Target, a UspA domain-containing protein from Cuerna arida (possibly one domain of it): MKWNPALLDAEHVAKETATVLLFMIDNQTRNIAGMIETAYLAALNRNIVLVIYPYVKNQTIMDERLPLQEFNDLTETKELLLSLARRKNINVFDNLQIALNLIDWLFNKNVSFDQNSTSQFKFV

Starting design, a 65-residue minibinder: MKKREIEVTLRLLNKKKKEEEEFSLTLTSDDDGSALVSSEPDEDSSVEIFAILFDGGLGIFIKEK

This is the structural model for those sequences.
Amino acid sequence: MKWNPALLDAEHVAKETATVLLFMIDNQTRNIAGMIETAYLAALNRNIVLVIYPYVKNQTIMDERLPLQEFNDLTETKELLLSLARRKNINVFDNLQIALNLIDWLFNKNVSFDQNSTSQFKFV
Amino acid sequence: MKKREIEVTLRLLNKKKKEEEEFSLTLTSDDDGSALVSSEPDEDSSVEIFAILFDGGLGIFIKEK
Repeated sequence: MKWNPALLDAEHVAKETATVLLFMIDNQTRNIAGMIETAYLAALNRNIVLVIYPYVKNQTIMDERLPLQEFNDLTETKELLLSLARRKNINVFDNLQIALNLIDWLFNKNVSFDQNSTSQFKFV
Repeated sequence: MKKREIEVTLRLLNKKKKEEEEFSLTLTSDDDGSALVSSEPDEDSSVEIFAILFDGGLGIFIKEK
């Protein structure tokens, strides 16, 4: 029915304390709140991975055709989000599976450093 | 009203064991289009994972222990 208030607090804490954040917005809704959240997250200089599914011309949302004017407006907004994210050097994908395959690499950059043997990189 | 289910698999390197850990999450939405999955902390797990499926998207937040 409704969000549990304790669930919203847990989400907030998890988002604020995460080492890596993956955030995806699909093309099955207009996603206005999600687009705002994406822009906010992109501005925070966090370790973030974004997945932004583009709208498709003449697609439907909830079995209603997306009108051309609205398609253009929503697409332009996602293009603005892509531009913002790329200027911040944020990895942005249009496919969730690709993002999931790379999240280990983005999360564990320091682990890759450790994998090179400590004897090679220990200069005290 | 829509019901959605997404399965997500994450493969993360456990720094202490130098082994990959696999986390399989099943995210389901119900009446309000939201679902919550939180992995229980394993004593040996290097991370906590919080995942949420919302209407129009997905969030996965990974915290290093």

The site comprises a target strand running from Thr19 to Ile25, the loop after it, and helices carrying Ala10, Glu11 and Ala14 on one side and Leu96, Leu100 and Phe107 on the other. The binder's fifth strand pairs with the target strand through backbone hydrogen bonds. All structures and binding effects are computational predictions, with no experimental measurements behind them.

Each candidate modifies the reference, the best binder so far, and is compared with it. The starting design is the first reference.

## Candidate 1: positions 32 and 54

Glutamate in place of Asp32 and tyrosine in place of Phe54 are predicted to leave binding essentially unchanged. Loop residue 32 shifts from target Met1 to Lys2. On strand 4, Tyr54 trades packing against target Phe23 for a hydrogen bond to Glu11, perhaps an even exchange.

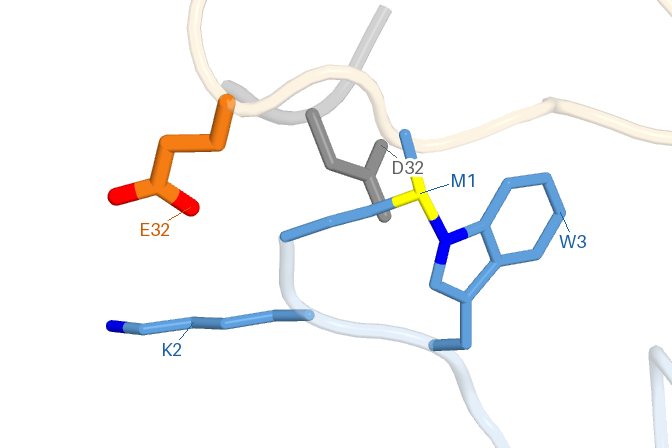
Glutamate in place of Asp32 near target Met1, Lys2 and Trp3, with the old side chain gray, the new one orange and target residues blue. These views use one predicted model apiece and draw its polar contacts as dashes; some don't hold up in repeat predictions, and the text doesn't count them.

## Candidate 2: positions 61 and 64

Tyrosine in place of Phe61, with aspartate in place of Glu64, is predicted to be harmless. On strand 5, the new ring still rests on target Ala14, Lys15 and Leu21 and also reaches Glu11. The shorter Asp64 stops packing against target Thr19 but keeps their backbone hydrogen bond.

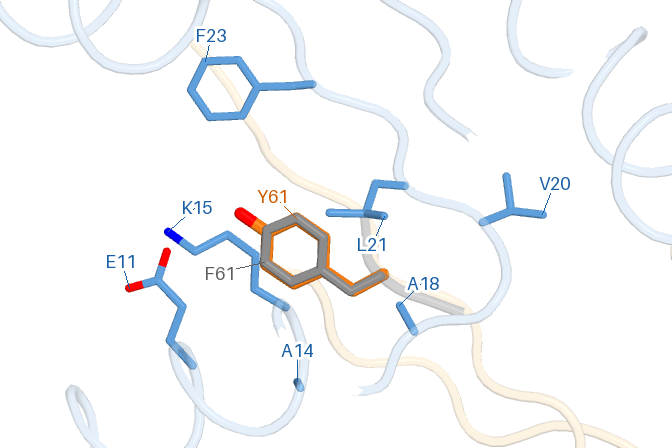
Tyrosine in place of Phe61, with target Glu11, Ala14, Lys15 and Leu21.

## Candidate 3: positions 54 and 59

Valine in place of Phe54 and phenylalanine in place of Gly59 are predicted to diminish binding. Val54 loses target Phe23, which Phe59 now meets from strand 5. The relocated ring may be a poor replacement, or may crowd the paired strands.

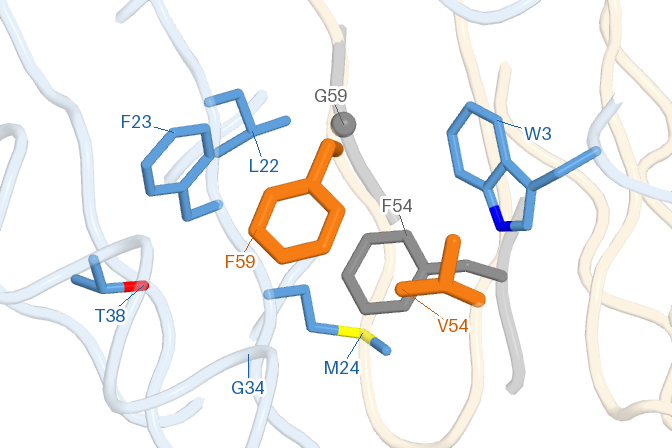
Valine in place of Phe54 and phenylalanine in place of Gly59, near target Leu22, Phe23 and Met24.

## Candidate 4: positions 9 and 56

With tyrosine in place of Thr9 and leucine in place of Gly56, predicted binding diminishes sharply. Tyr9, on strand 1, finds no stable partner. Leu56 touches target Ala33 but loses glycine's backbone hydrogen bonds to target Asp26 and Asn31, suggesting that this loop needs glycine's small size or flexibility.

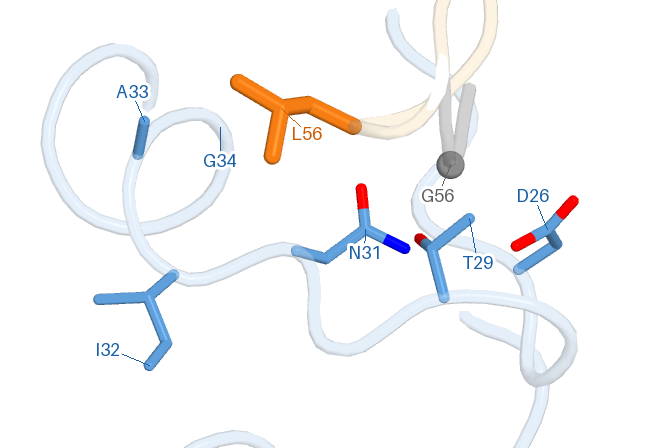
Leucine in place of Gly56, with target Asp26, Asn31 and Ala33.

## Candidate 5: positions 58 and 62

Phenylalanine in place of Leu58 and valine in place of Ile62 are predicted to be harmful. Both keep their strand pairing and packing, Phe58 with target Met24 and Leu96, and Val62 with target Phe107. Binder Gly56 loses its bond to target Asn31, but the contacts otherwise explain little.

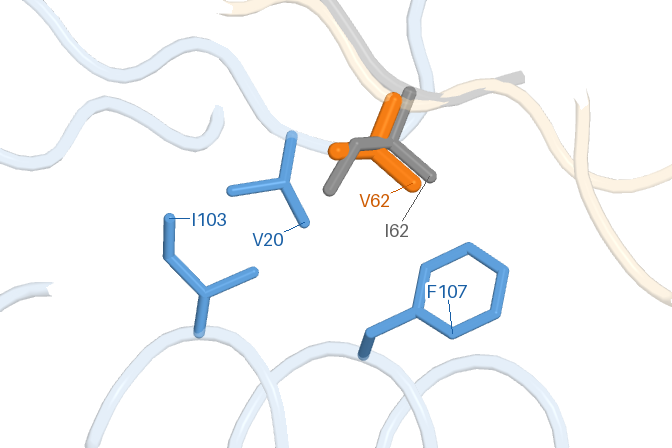
Valine in place of Ile62, with target Val20, Ile103 and Phe107.

## Candidate 6: positions 58 and 61

Predicted binding holds steady with methionine in place of Leu58 and tryptophan in place of Phe61. Flexible Met58 reproduces leucine's contacts. Trp61 keeps phenylalanine's partners, reaches target Phe23 and hydrogen-bonds to target Glu11, so there seems to be room for a larger ring, though the pair brings no gain.

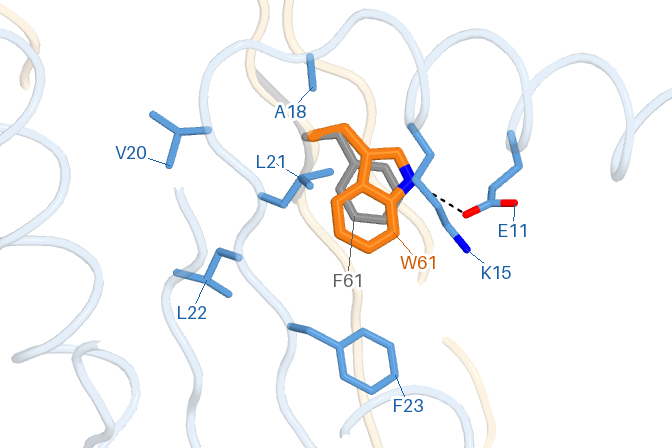
Tryptophan in place of Phe61, with target Glu11, Lys15, Leu21 and Phe23.

## Candidate 7: positions 29 and 50

Alanine in place of Ser29 and tryptophan in place of Phe50 are predicted to boost binding. Residue 29, on strand 2, has no lasting target contact in either form. On strand 4, Trp50 keeps target Ala10 and Ala14 but leaves Glu11, while binder Leu10 gains target Ile103. A broad ring may cover the small alanines better, although neither substitution is tested alone. Both carry forward in the new reference.

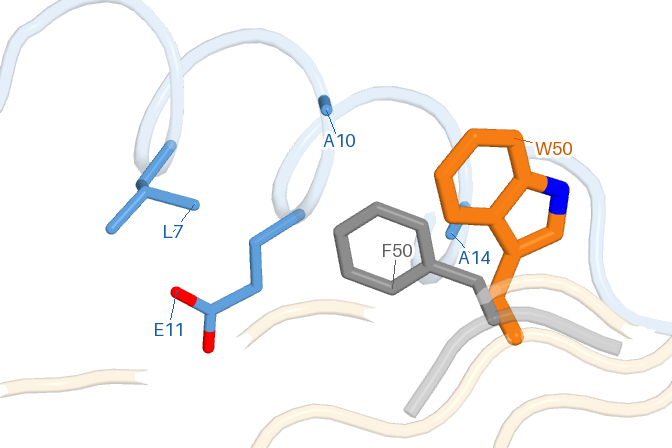
Tryptophan in place of Phe50, with target Leu7, Ala10, Glu11 and Ala14.

## Candidate 8: positions 15 and 61

Phenylalanine in place of Lys15 and aspartate in place of Phe61 are predicted to be very harmful. No reliable binding arrangement emerges. Binder Lys15 is a loop residue with no stable target contact in the reference, so the likelier cause is swapping the ring on target Ala14 and Leu21 for a short, charged group.

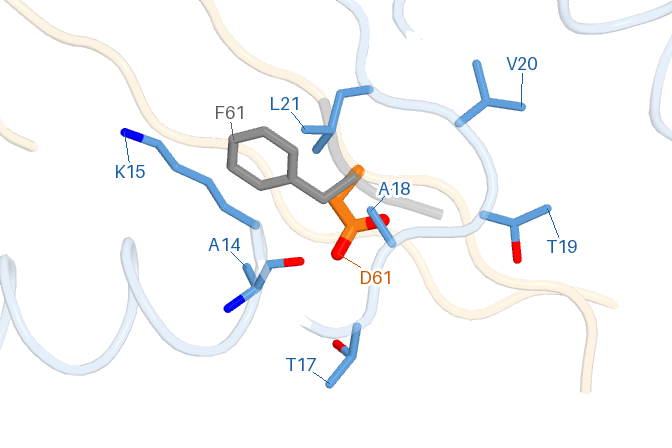
Aspartate in place of Phe61, with target Ala14, Lys15 and Leu21.

## Candidate 9: positions 2 and 62

Alanine in place of Lys2, with valine in place of Ile62, is predicted to be harmless. Ala2 gives up a loop salt bridge to target Asp63, while binder Glu5 and Ile6 gain contacts at the target's C-terminus. Val62 again preserves isoleucine's contacts, which points tentatively to Phe58 as the liability in candidate 5.

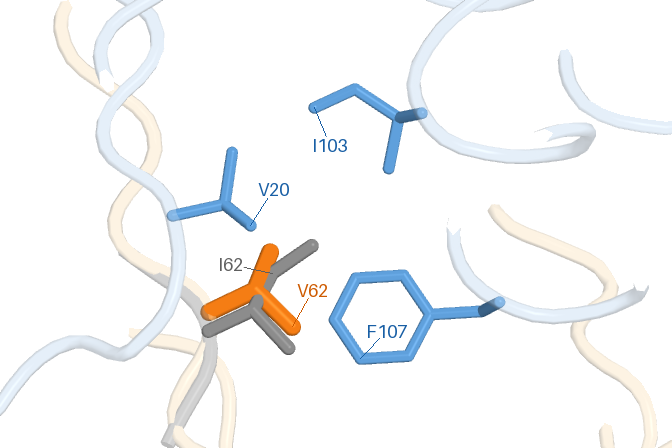
Valine in place of Ile62, beside target Val20, Ile103 and Phe107.

## Candidate 10: positions 61 and 62

Glutamate in place of Phe61 and tyrosine in place of Ile62 are predicted to diminish binding greatly. The binder's placement becomes uncertain. Another acid replaces the ring at 61, and tyrosine may be too bulky beside target Phe107; either could disturb the strand pairing.

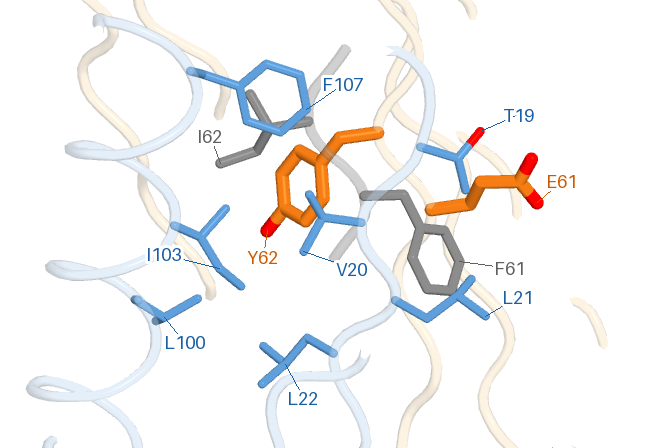
Glutamate in place of Phe61 and tyrosine in place of Ile62, near target Val20, Leu21 and Phe107.

## Candidate 11: positions 6 and 11

Lysine in place of Ile6 and asparagine in place of Arg11, both on strand 1, are predicted to be neutral. Residue 6 only grazes target Leu96 in either form. Asn11 keeps the hydrogen bond to target Asp104, which involves backbone and apparently does not need arginine's charge.

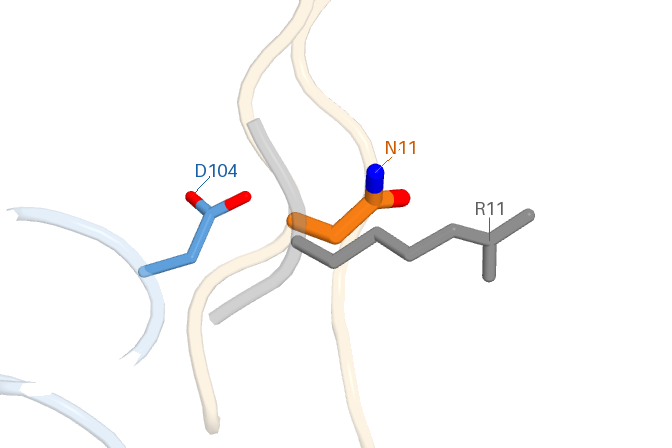
Asparagine in place of Arg11, with target Asp104.

## Candidate 12: positions 12 and 58

With glutamate in place of Leu12 and methionine in place of Leu58, predicted binding falls steeply. Glu12, on strand 1, abandons target Phe107 and only brushes Asn108, while Met58 loses target Leu96. Since methionine is tolerated in candidate 6, the charge introduced at a hydrophobic contact is the stronger suspect.

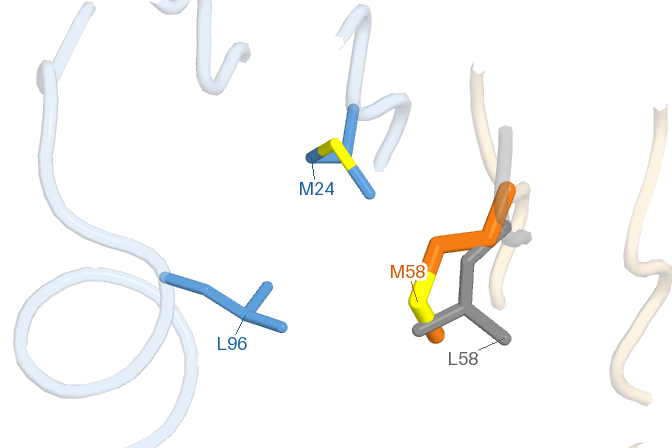
Methionine in place of Leu58, with target Met24 and Leu96.

## Candidate 13: positions 11 and 59

Lysine in place of Arg11 and arginine in place of Gly59 are predicted to be harmful. Lys11 loses the bond to target Asp104. Arg59 forms salt bridges with target Glu11 and Glu37 and lies against Phe23, which binder Phe54 no longer contacts. As in candidate 3, bulk at 59 may cost more than its new contacts return.

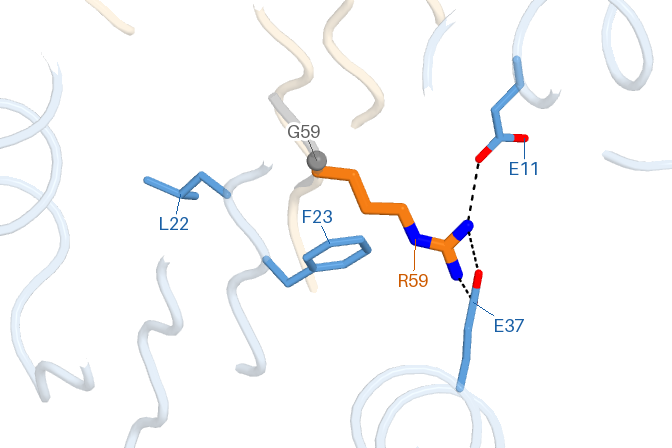
Arginine in place of Gly59, with target Glu11, Phe23 and Glu37.

## Candidate 14: positions 36 and 58

Tyrosine in place of both Leu36 and Leu58 is predicted to diminish binding. On strand 3, Tyr36 loses leucine's packing against target Leu7 and Ala10, and Tyr58 loses target Leu96. Binder Gly56 loses its bond to target Asn31, as it does with Phe58, hinting that a ring here disturbs the neighboring loop.

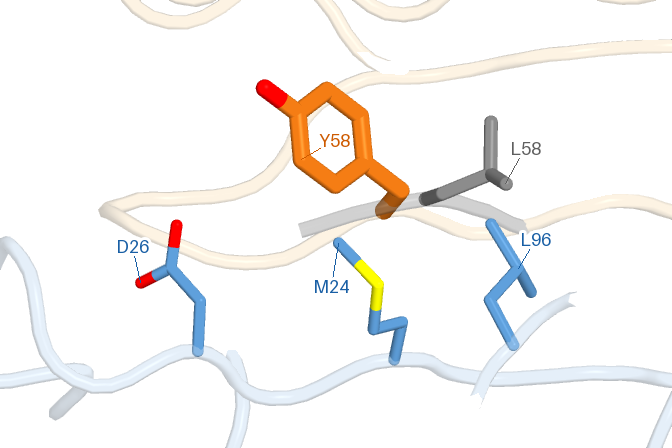
Tyrosine in place of Leu58, with target Met24, Asp26 and Leu96.

## Candidate 15: positions 13 and 62

Valine in place of Leu13 and methionine in place of Ile62 are predicted to be strongly harmful. On strand 1, Val13 loses the backbone hydrogen bond to target Asn108. Met62 keeps its pairing and reaches target Ile103, which binder Leu10 loses. The longer, unbranched side chain may displace strand 1, but the two effects cannot be separated.

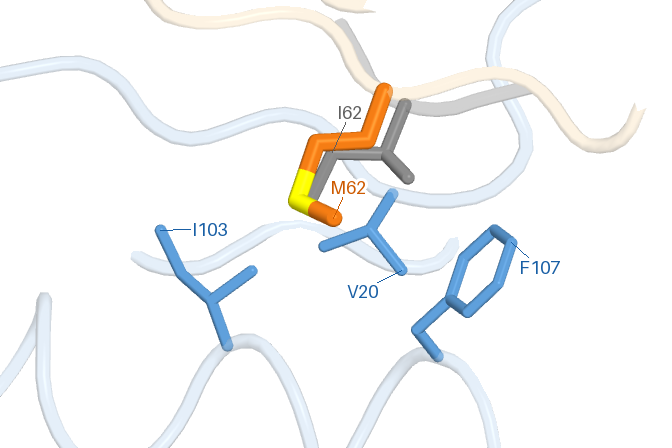
Methionine in place of Ile62, with target Val20, Ile103 and Phe107.

## Candidate 16: positions 10 and 61

Proline in place of both Leu10 and Phe61 is predicted to diminish binding severely. No dependable complex is obtained. The side chains that meet target Ile103 and the Ala14–Leu21 patch are gone, and proline, with its constrained backbone and missing amide hydrogen, probably distorts both binder strands.

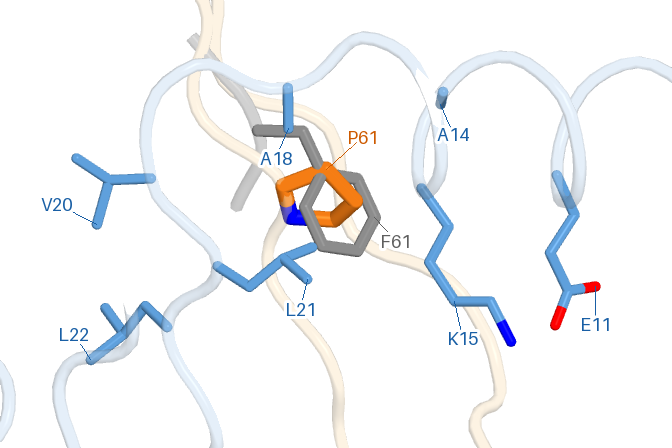
Proline in place of Phe61, with target Ala14, Lys15 and Leu21.

## Candidate 17: positions 11 and 35

Asparagine in place of Arg11 and serine in place of Ala35 are predicted to be helpful. Asn11 loses the bond to target Asp104 and only skims it and Asn108. Residue 35, on strand 3, has no stable target contact before or after, so the contacts do not explain the gain. The neutral result with Asn11 in candidate 11 suggests a role for Ser35, without isolating it. Both substitutions carry forward.

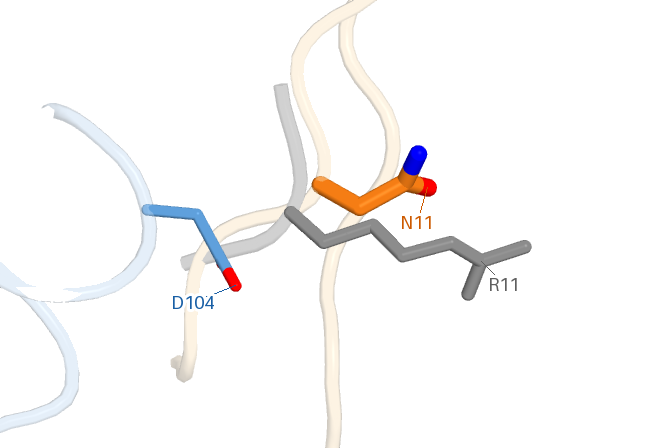
Asparagine in place of Arg11, beside target Asp104.

Candidate 17 is the best design overall. It carries Asn11, Ala29, Ser35 and Trp50, has a confidently modelled interface, and is predicted to bind better than the starting design.

Final sequence: MKKREIEVTLNLLNKKKKEEEEFSLTLTADDDGSSLVSSEPDEDSSVEIWAILFDGGLGIFIKEK

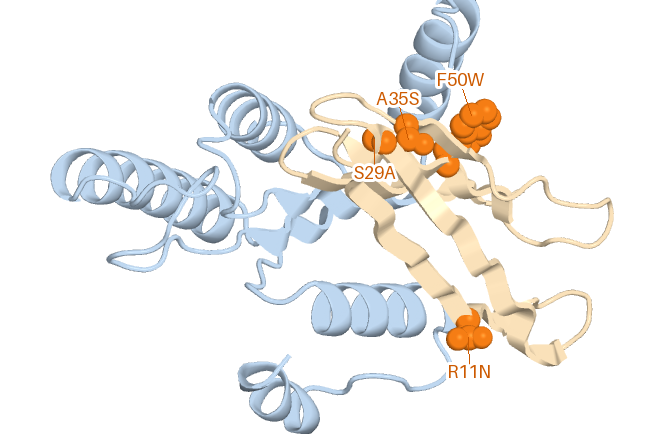
The final complex, with the target pale blue, the binder pale orange and side chains that differ from the start as orange spheres.

Against this target, the predictions favor a binder strand whose residues 58, 60, 62 and 64 form backbone hydrogen bonds along target Thr19 to Met24, preceded by Gly56 bonding to target Asp26 and Asn31. They favor an aromatic ring at binder position 61 over target Ala14, Lys15 and Leu21, leucine or possibly methionine at 58, and isoleucine or possibly valine at 62. Around this strand, the favored binder keeps Leu12 on target Phe107, Leu13 by target Asn108, Leu36 and Trp50 on the helix carrying target Ala10, and a ring at 54.

The predictions weigh against acids at binder positions 12 and 61, proline within the strands, bulk at 56 and 59, and rings at 58. Because substitutions come in pairs, these assignments remain inferences. Added hydrogen bonds and salt bridges bring no reliable predicted gain, so preserving the strand pairing and its hydrophobic flanks comes first.